# Nanobody variants against a bacterial rhodanese domain-containing protein

A tryptophan on one of the target's helices lay at the centre of the binding site, surrounded by side chains from the nanobody's framework and all three CDR loops. The target was a bacterial rhodanese domain-containing protein, or possibly one domain of it. All structures and outcomes described here were predicted by computation, and none was tested at the bench.

Target sequence: MSVRLSRRSYEHARKLIENGAVVLDERDDWSVHQPSTRQENEFISEHGFNEYQKWYLGISEDDDEDDRKRYRFPYGDFSRVHLCGVLTAESRAGRYKYFDIEWAVAHLHGMLDALMSTK

Starting nanobody: EVQLVESGGGLVKPGGSLRLSCAASGFSFSTYDLAWFRQAPGKEREFVSAITTSGVAYYADSVKGRFTISRDNAKNSLYLQMNSLRAEDTAVYYCAAMYFGDDPDDDYGFKIYWGQGTLVTVSS

The two are predicted to dock like this:
């Protein structure tokens, strides 16, 4: 019920974008590029929930730290930031009125736009 | 007391211009990321524009090229220059400031302060 921005995840995403670890994919492609449940479980098994959390912009405060349901608003594939993931997260955050997440993801979107600028 | 006060809203014809201001009291803008959000009648509040502490500006696609965000830390003020206004820009505009605490590893180490809003009406 109560979902708020994860500062650690936001900073993690910013660093990835600054380092060029991005995929500039089509706006509606997130369902294709979003990690599967199996990939999520494998990542948690290998790296733990502390690293898993860095890939989700939102924390559901009602869920336990070792429950996947706690971590909301994915933006990447555990390696790179996906533009389609950022766009999906932005739309969902606005719809659910999580303005802290919406603002943070709009910043990430702006950083990605800077990478896409034409000359 | 932390307060954000917007001003500059009003009635304007399509194609016109307005400049919104947001003044802060009780804290200094210099260490905050700042933003404008808006809420049209019957719609969800939406992102308009943001500007970082270092002055980097971002815009929603619907306002790019028409709106310009700026900040003046010496005057503790945030601005939104709105040009080429359209009927769909009609909304209550909210100033916001995002505080980040000193510990970057604290997931709860941020806070958003909101203003009361200023109404912009774009109508013939």
């Amino acid at each position: 019920m109560s979902v708020r921005l994860s500062r650690r995840s936001y900073e993690h995403a910013r660093k990835l974008i600054e380092n060029g670890a991005v995929v500039l994919d089509e706006r509606d492609d997130w369902s294709v590029h979003q990690p599967s449940t199996r990939q999520e479980n494998e990542f948690i098994s290998e790296h733990g929930f502390n690293e898993y959390q860095k890939w989700y912009l939102g924390i559901s405060e009602d869920d336990d730290e070792d429950d996947r349901k706690r971590y909301r608003f994915p933006y990447g594939d555990f390696s790179r930031v996906h533009l389609c993931g950022v766009l999906t997260a932005e739309s969902r955050a606005g719809r659910y009125k999580y303005f802290d997440i919406e603002w943070a993801v709009a910043h990430l979107h702006g950083m990605l736009d800077a990478l896409m600028s034409t000359k | 007391e932390v307060q954000l006060v917007e001003s500059g809203g009003g009635l304007v014809k399509p194609g016109g211009s307005l400049r919104l201001s947001c003044a802060a009291s009780g804290f200094s803008f210099s260490t905050y990321d700042l933003a404008w959000f808006r809420q049209a009648p019957g719609k969800e509040r939406e992102f308009v524009s943001a500007i970082t502490t270092s002055g980097v500006a971002y815009y929603a696609d619907s306002v790019k090229g028409r709106f310009t965000i700026s900040r003046d830390n010496a005057k503790n003020s945030l601005y939104l220059q709105m040009n080429s206004l359209r009927a769909e820009d009609t909304a209550v505009y909210y100033c916001a400031a995002m505080y980040f605490g000193d510990d970057p590893d604290d997931d709860y180490g941020f806070k958003i302060y909101w203003g009361q809003g200023t109404l912009v009406t774009v109508s013939s």

Residues are numbered sequentially along each chain, without an antibody numbering scheme. In the starting model, binder Ala35, Phe37, Ala50, Ala96, Met98 and Ile112 enclosed target Trp103, while binder Phe37, Arg45 and Trp114 met target Phe99. CDR3 also reached the target's arginine-rich stretch from Arg4 to Arg8. This design was the first lead, and each variant was built on the current lead and compared with it.

## G109N

G109N was worth a look because it did not move predicted binding. In CDR3, the backbone of Gly109 had hydrogen-bonded to target Arg7, which asparagine only grazed. The salt bridge from binder Glu44 to target Lys97 also disappeared, with no evident net cost. The starting design remained the lead.

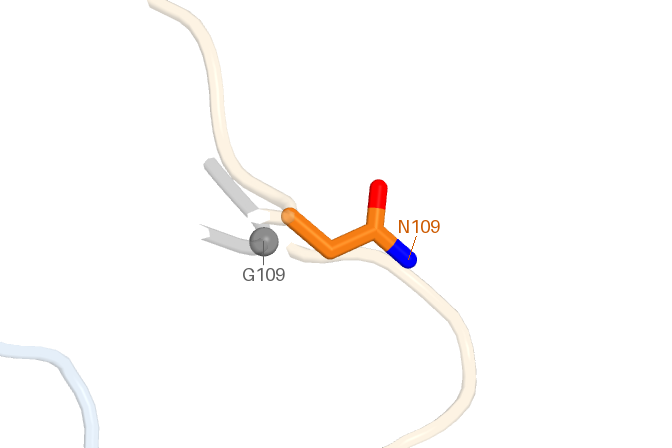
Close-up of G109N, with the old side chain gray and the new one orange; target residues, blue in close-ups, are too distant to be drawn here. In every panel, a dashed line is a polar contact in that particular model; the text follows the consensus of the predictions, so the two can differ.

## D33E

Once D33E was made, the binder was predicted to grip the target more tightly than the current lead did. Asp33 in CDR1 had scarcely reached target Trp103, whereas glutamate rested against it, probably thanks to its extra methylene. Binder Asp107 also settled against target Ser6. D33E was carried forward.

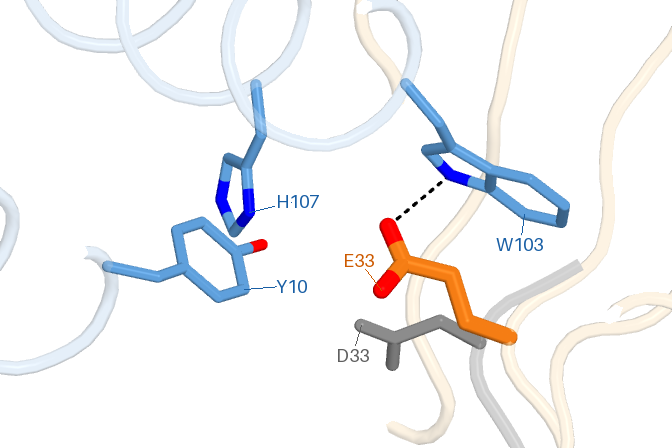
D33E with target Tyr10, Trp103 and His107.

## A96M+G109Y

The effect of A96M+G109Y on predicted binding was detrimental. In CDR3, Ala96 had lain against target Trp103, while Gly109 had no consistent partner in this lead. The variant could not be placed reliably on the target. Methionine may have crowded the tryptophan, but the two replacements were not separated, and neither was kept.

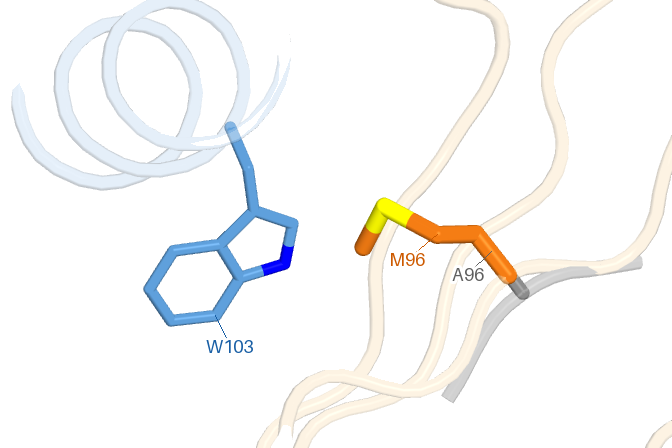
A96M with target Trp103.

## T52E

The T52E variant brought no gain and no loss in modelled binding. Thr52 in CDR2 had only brushed target His107, and glutamate both leaned on that ring and hydrogen-bonded to it. The cost of taking a carboxylate out of water may have offset the added contact. Thr52 stayed.

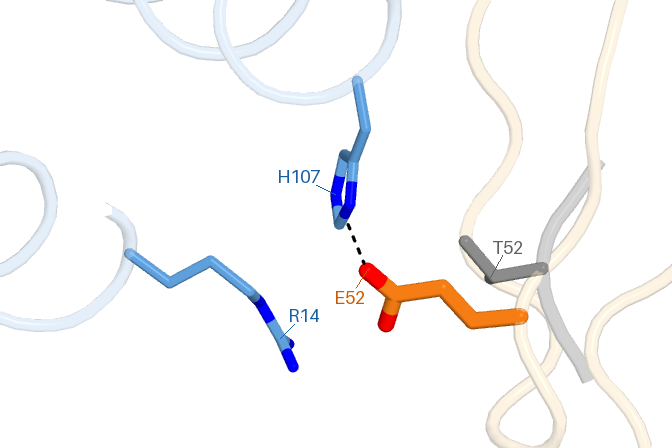
T52E with target Arg14 and His107.

## A35S

A35S was of interest because it left predicted binding about where it was. Ala35 in CDR1 had made nonpolar contact with target Trp103, and serine offered a hydrogen bond instead. Binder Ala96 lost touch with that tryptophan, while binder Asp107 and Gly109 gained contacts with target Arg8 and Arg7, respectively. A small polar side chain seemed acceptable here, but the lead kept alanine.

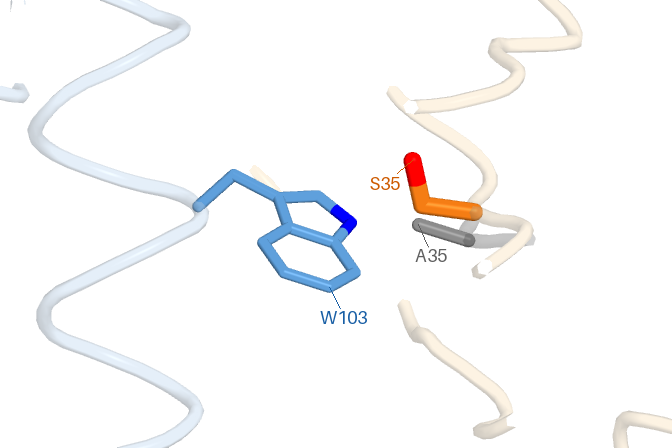
A35S with target Trp103.

## Y58K

With Y58K in place, the binder was expected to hold the target far more loosely than the current lead did. Tyr58 in CDR2 had hydrogen-bonded to target Trp103 and covered Ala106 and His107 on the same helix. The lysine variant gave no dependable binding arrangement. A flexible, charged chain was presumably a poor substitute for a flat ring, and it was discarded.

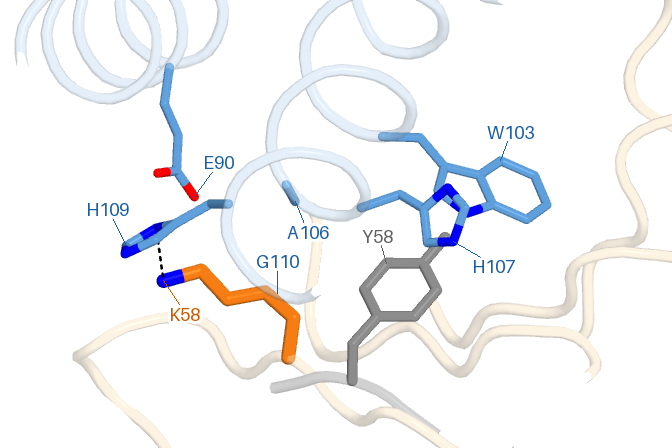
Y58K with target Glu90, Trp103, Ala106, His107, His109 and Gly110.

## E33D+D103W

The computed effect of E33D+D103W on binding was favorable. Binder residue 33, back to aspartate, still touched target Trp103. In CDR3, the binder's own residue 103 exchanged a backbone hydrogen bond to target Arg7 for contact through its new tryptophan, the kind of ring that often pairs well with arginine. Binder Gly109 gained a backbone hydrogen bond with target Leu5, and binder Met98 met target Asp100, although binder Phe100 and Asp107 gave up contacts around target Ser6 and Arg7.

This became the lead. It differed from the start only by D103W, which implied that the tryptophan helped on that background, though the reversion's share in this step was unknown.

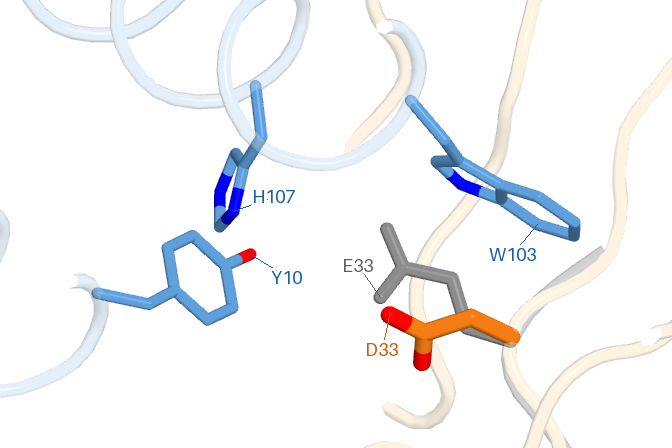
E33D with target Tyr10, Trp103 and His107.

## D102G

The D102G variant was one to drop, with weaker predicted binding. Asp102 in CDR3 had formed a salt bridge with target Arg7. Glycine hardly reached that arginine, and the neighbouring binder Trp103 lost its contact with it too. The acid may have held Arg7 in position, or glycine may have loosened the loop.

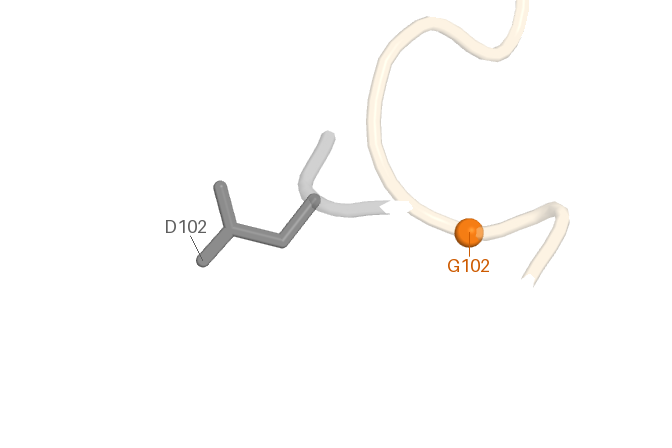
D102G, with the old binder laid onto the new pose and no target residue near enough to draw.

## D107P

D107P merited a look because it impaired predicted binding. Asp107 in CDR3 had shared a backbone hydrogen bond with target Arg7 and a salt bridge with target Arg8. Proline, which has neither an amide hydrogen nor a charge, kept neither interaction. The bond between binder Gly109 and target Leu5 went as well, suggesting that the rigid ring distorted the loop. Asp107 was retained.

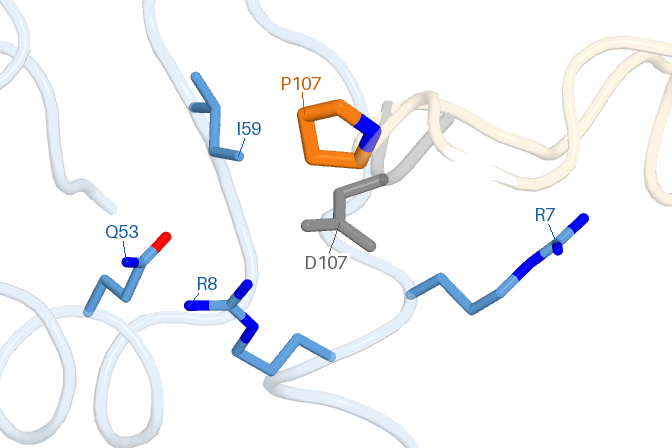
D107P with target Arg7, Arg8, Gln53 and Ile59.

## M98R

Once M98R was made, the modelled grip on the target was far tighter than the current lead's. Met98 in CDR3 had rested against target Asp100 and Trp103. Arginine preserved the tryptophan contact and added a hydrogen bond to target Tyr10, so its long stem and polar tip apparently suited both neighbours.

Further along the loop, binder Asp106 gained a salt bridge and Tyr108 a backbone hydrogen bond, both to target Arg4, and binder Phe110 met target Asp100. Part of the benefit may have come from this wider settling of CDR3. M98R was carried forward.

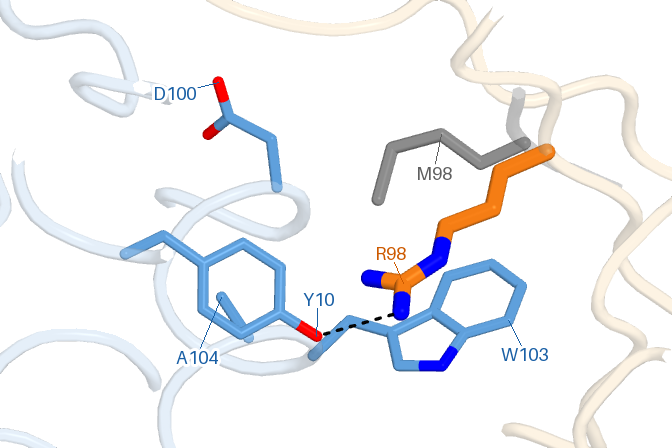
M98R with target Tyr10, Asp100, Trp103 and Ala104.

## Y58F

The effect of Y58F on predicted binding was neutral. Phenylalanine at this CDR2 position lost the hydrogen bond to target Trp103 but still covered target Trp103, Ala106 and His107. The ring therefore seemed to matter more than the hydroxyl. The lead kept tyrosine.

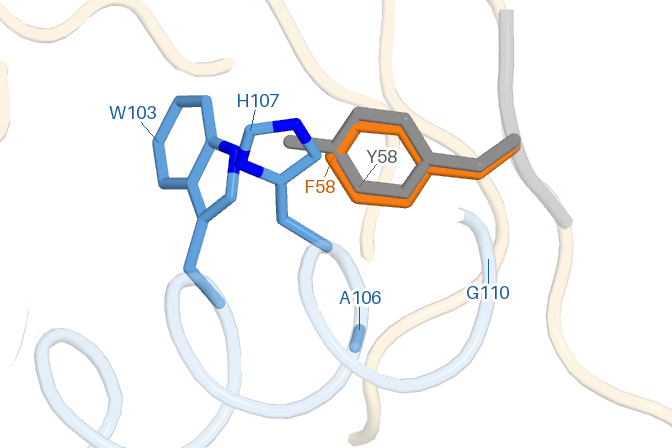
Y58F with target Trp103, Ala106, His107 and Gly110.

## D33L

The D33L variant was a drop, predicted to bind far worse. Asp33 in CDR1 only skimmed target Trp103 in this lead, yet leucine left the complex without a trustworthy model. So slight a contact did not explain the loss. Since both aspartate and glutamate had been accommodated, the position may have needed an acidic, or at least polar, group.

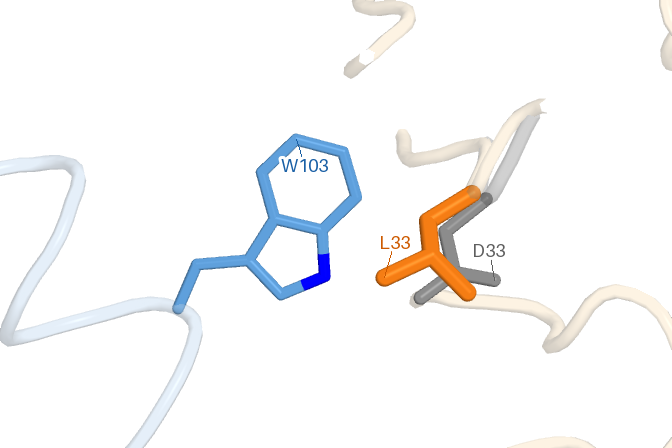
D33L laid onto the earlier design's pose, with target Trp103.

## D107Q

D107Q deserved attention because computed binding stayed about level. Glutamine in this CDR3 position gave up the backbone bond to target Arg7 and the salt bridge to Arg8, keeping only glancing contact with target Leu5 and Arg7. Binder Asp106 and Tyr108 also lost contacts with target Arg4. The charge thus looked dispensable, pointing to backbone restriction as proline's likelier problem. The lead was unchanged.

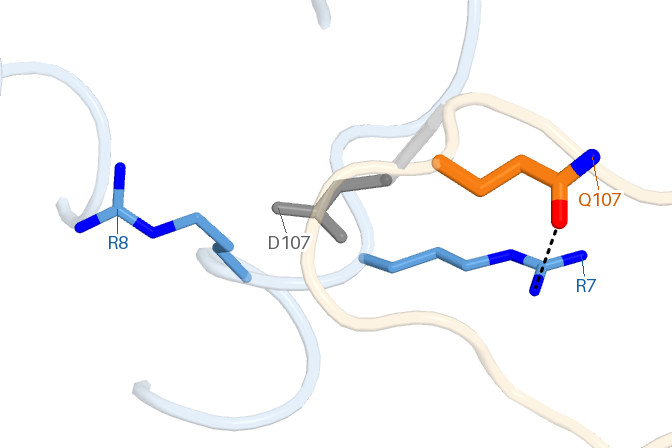
D107Q with target Arg7 and Arg8.

## A35W

After A35W, the binder was predicted to grip far more loosely than the current lead. Ala35 in CDR1 had sat directly against target Trp103, and no reliable placement emerged for the variant. Given that serine had been tolerated, the bulky indole probably filled the space needed by the target's own tryptophan. Alanine stayed.

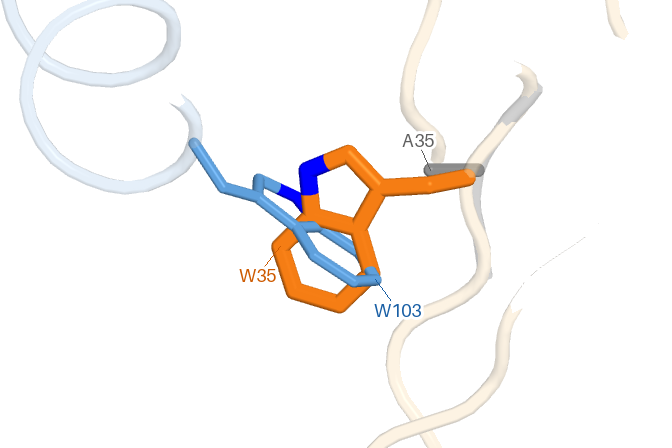
A35W laid onto the earlier design's pose, with target Trp103.

## G109P+F110T

The modelled effect of G109P+F110T on binding was neutral. In CDR3, proline traded Gly109's backbone bond with target Leu5 for contact with target Arg4. Threonine gave up Phe110's close fit against target Leu5, Asp100 and Trp103. Nearby, binder Asp106, Asp107 and Tyr108 lost contacts, but Asp106 found new hydrogen bonds to target Arg4 and Ser6, which may have compensated. Neither replacement was adopted.

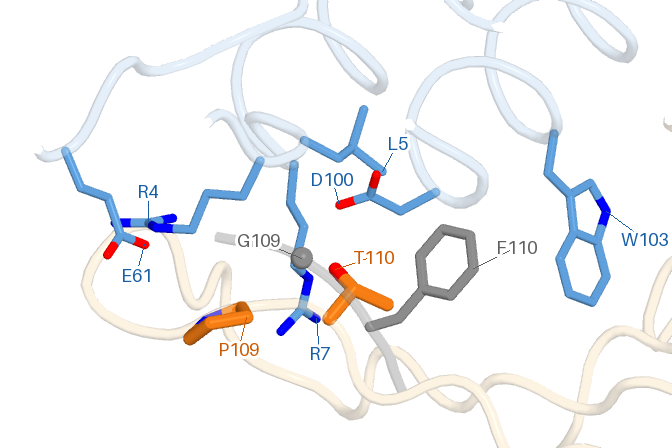
G109P+F110T with target Arg4, Leu5, Arg7, Glu61, Asp100 and Trp103.

## W103T

The W103T variant showed neither gain nor loss in predicted binding. In this lead, the binder's CDR3 Trp103 made only marginal contact with target Arg7, as did threonine. Binder Asp106 exchanged its salt bridge with target Arg4 for a backbone hydrogen bond to Arg7. The large ring seemed to matter less with binder Arg98 present, though it remained in the lead.

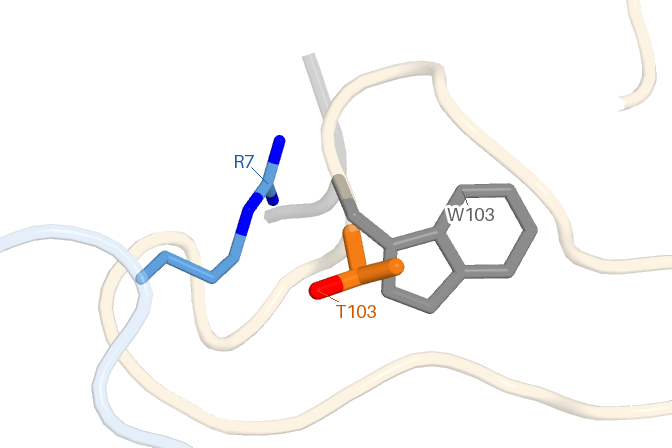
Binder W103T with target Arg7.

## Y58T+Y108H

Y58T+Y108H was worth noting because it severely impaired predicted binding. In CDR2, threonine lost the ring's contacts with target Trp103, Ala106 and His107 and touched target Gly110 instead. In CDR3, Tyr108 had engaged target Arg4 and Ile59, whereas histidine found no stable partner. Binder Thr52 gained contact with target His107, but polar links from binder Arg98, Asp106 and Asp107 vanished. The loss could not be assigned to either replacement alone, and both were set aside.

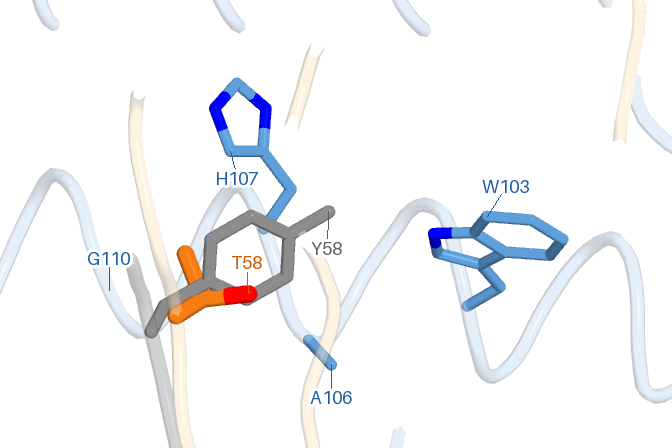
Y58T with target Trp103, Ala106, His107 and Gly110.

## Y58D

Once Y58D was made, the expected grip was far looser than the current lead's. Aspartate made no lasting contact where the CDR2 tyrosine had covered target Trp103, Ala106 and His107, and the nanobody docked differently. This again suggested that the patch favored an aromatic face over a charged side chain. Tyr58 was kept.

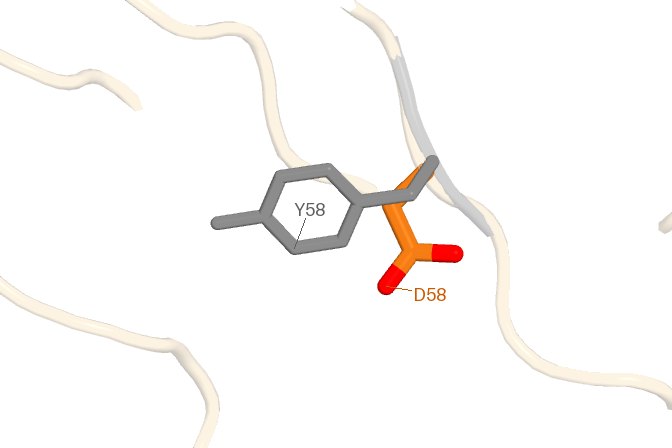
Y58D, with the old binder laid onto the new pose and no target residue close enough to draw.

## The final design: M98R+D103W

The best design overall carried M98R+D103W, with D33E having been adopted and later reversed. It was predicted to bind far better than the start, and its interface was modelled with confidence.

Final nanobody: EVQLVESGGGLVKPGGSLRLSCAASGFSFSTYDLAWFRQAPGKEREFVSAITTSGVAYYADSVKGRFTISRDNAKNSLYLQMNSLRAEDTAVYYCAARYFGDWPDDDYGFKIYWGQGTLVTVSS

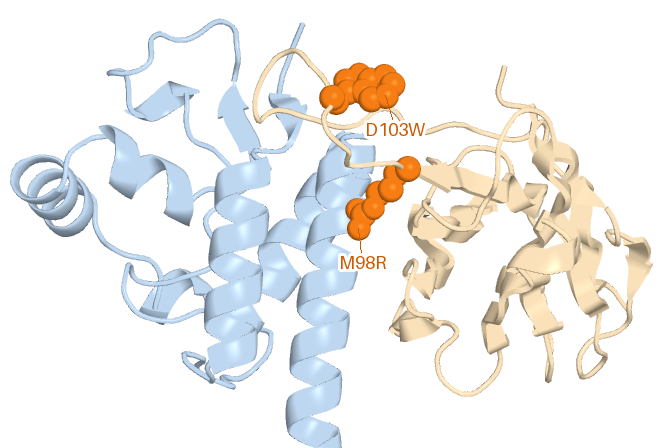
The whole final complex, with the target pale blue, the binder pale orange and the side chains that differ from the start as orange spheres.

## What this target wants from a binder

The predictions favored a close but uncrowded enclosure for target Trp103, built from small binder residues at 35, 50 and 96 together with Phe37 and Ile112. They favored an aromatic ring at binder position 58, either tyrosine or phenylalanine, and an acid at 33. The largest gain came from arginine at 98, which lay against target Trp103 while hydrogen-bonding to target Tyr10. Framework contacts around target Phe99 and Glu102, and salt bridges to target Arg27, Lys97 and Asp113, completed the modelled interface, but the binder residues making them were never varied.

Along target Arg4 to Arg8, the predictions allowed more freedom. Binder positions 103, 107, 109 and 110 each accepted some replacements without net loss, although aspartate was preferred to glycine at 102 in the lead where that was tried. The other choices the predictions disfavored were proline at 107 and, most strongly, bulk at 35, leucine at 33 and a charged side chain in place of the ring at 58.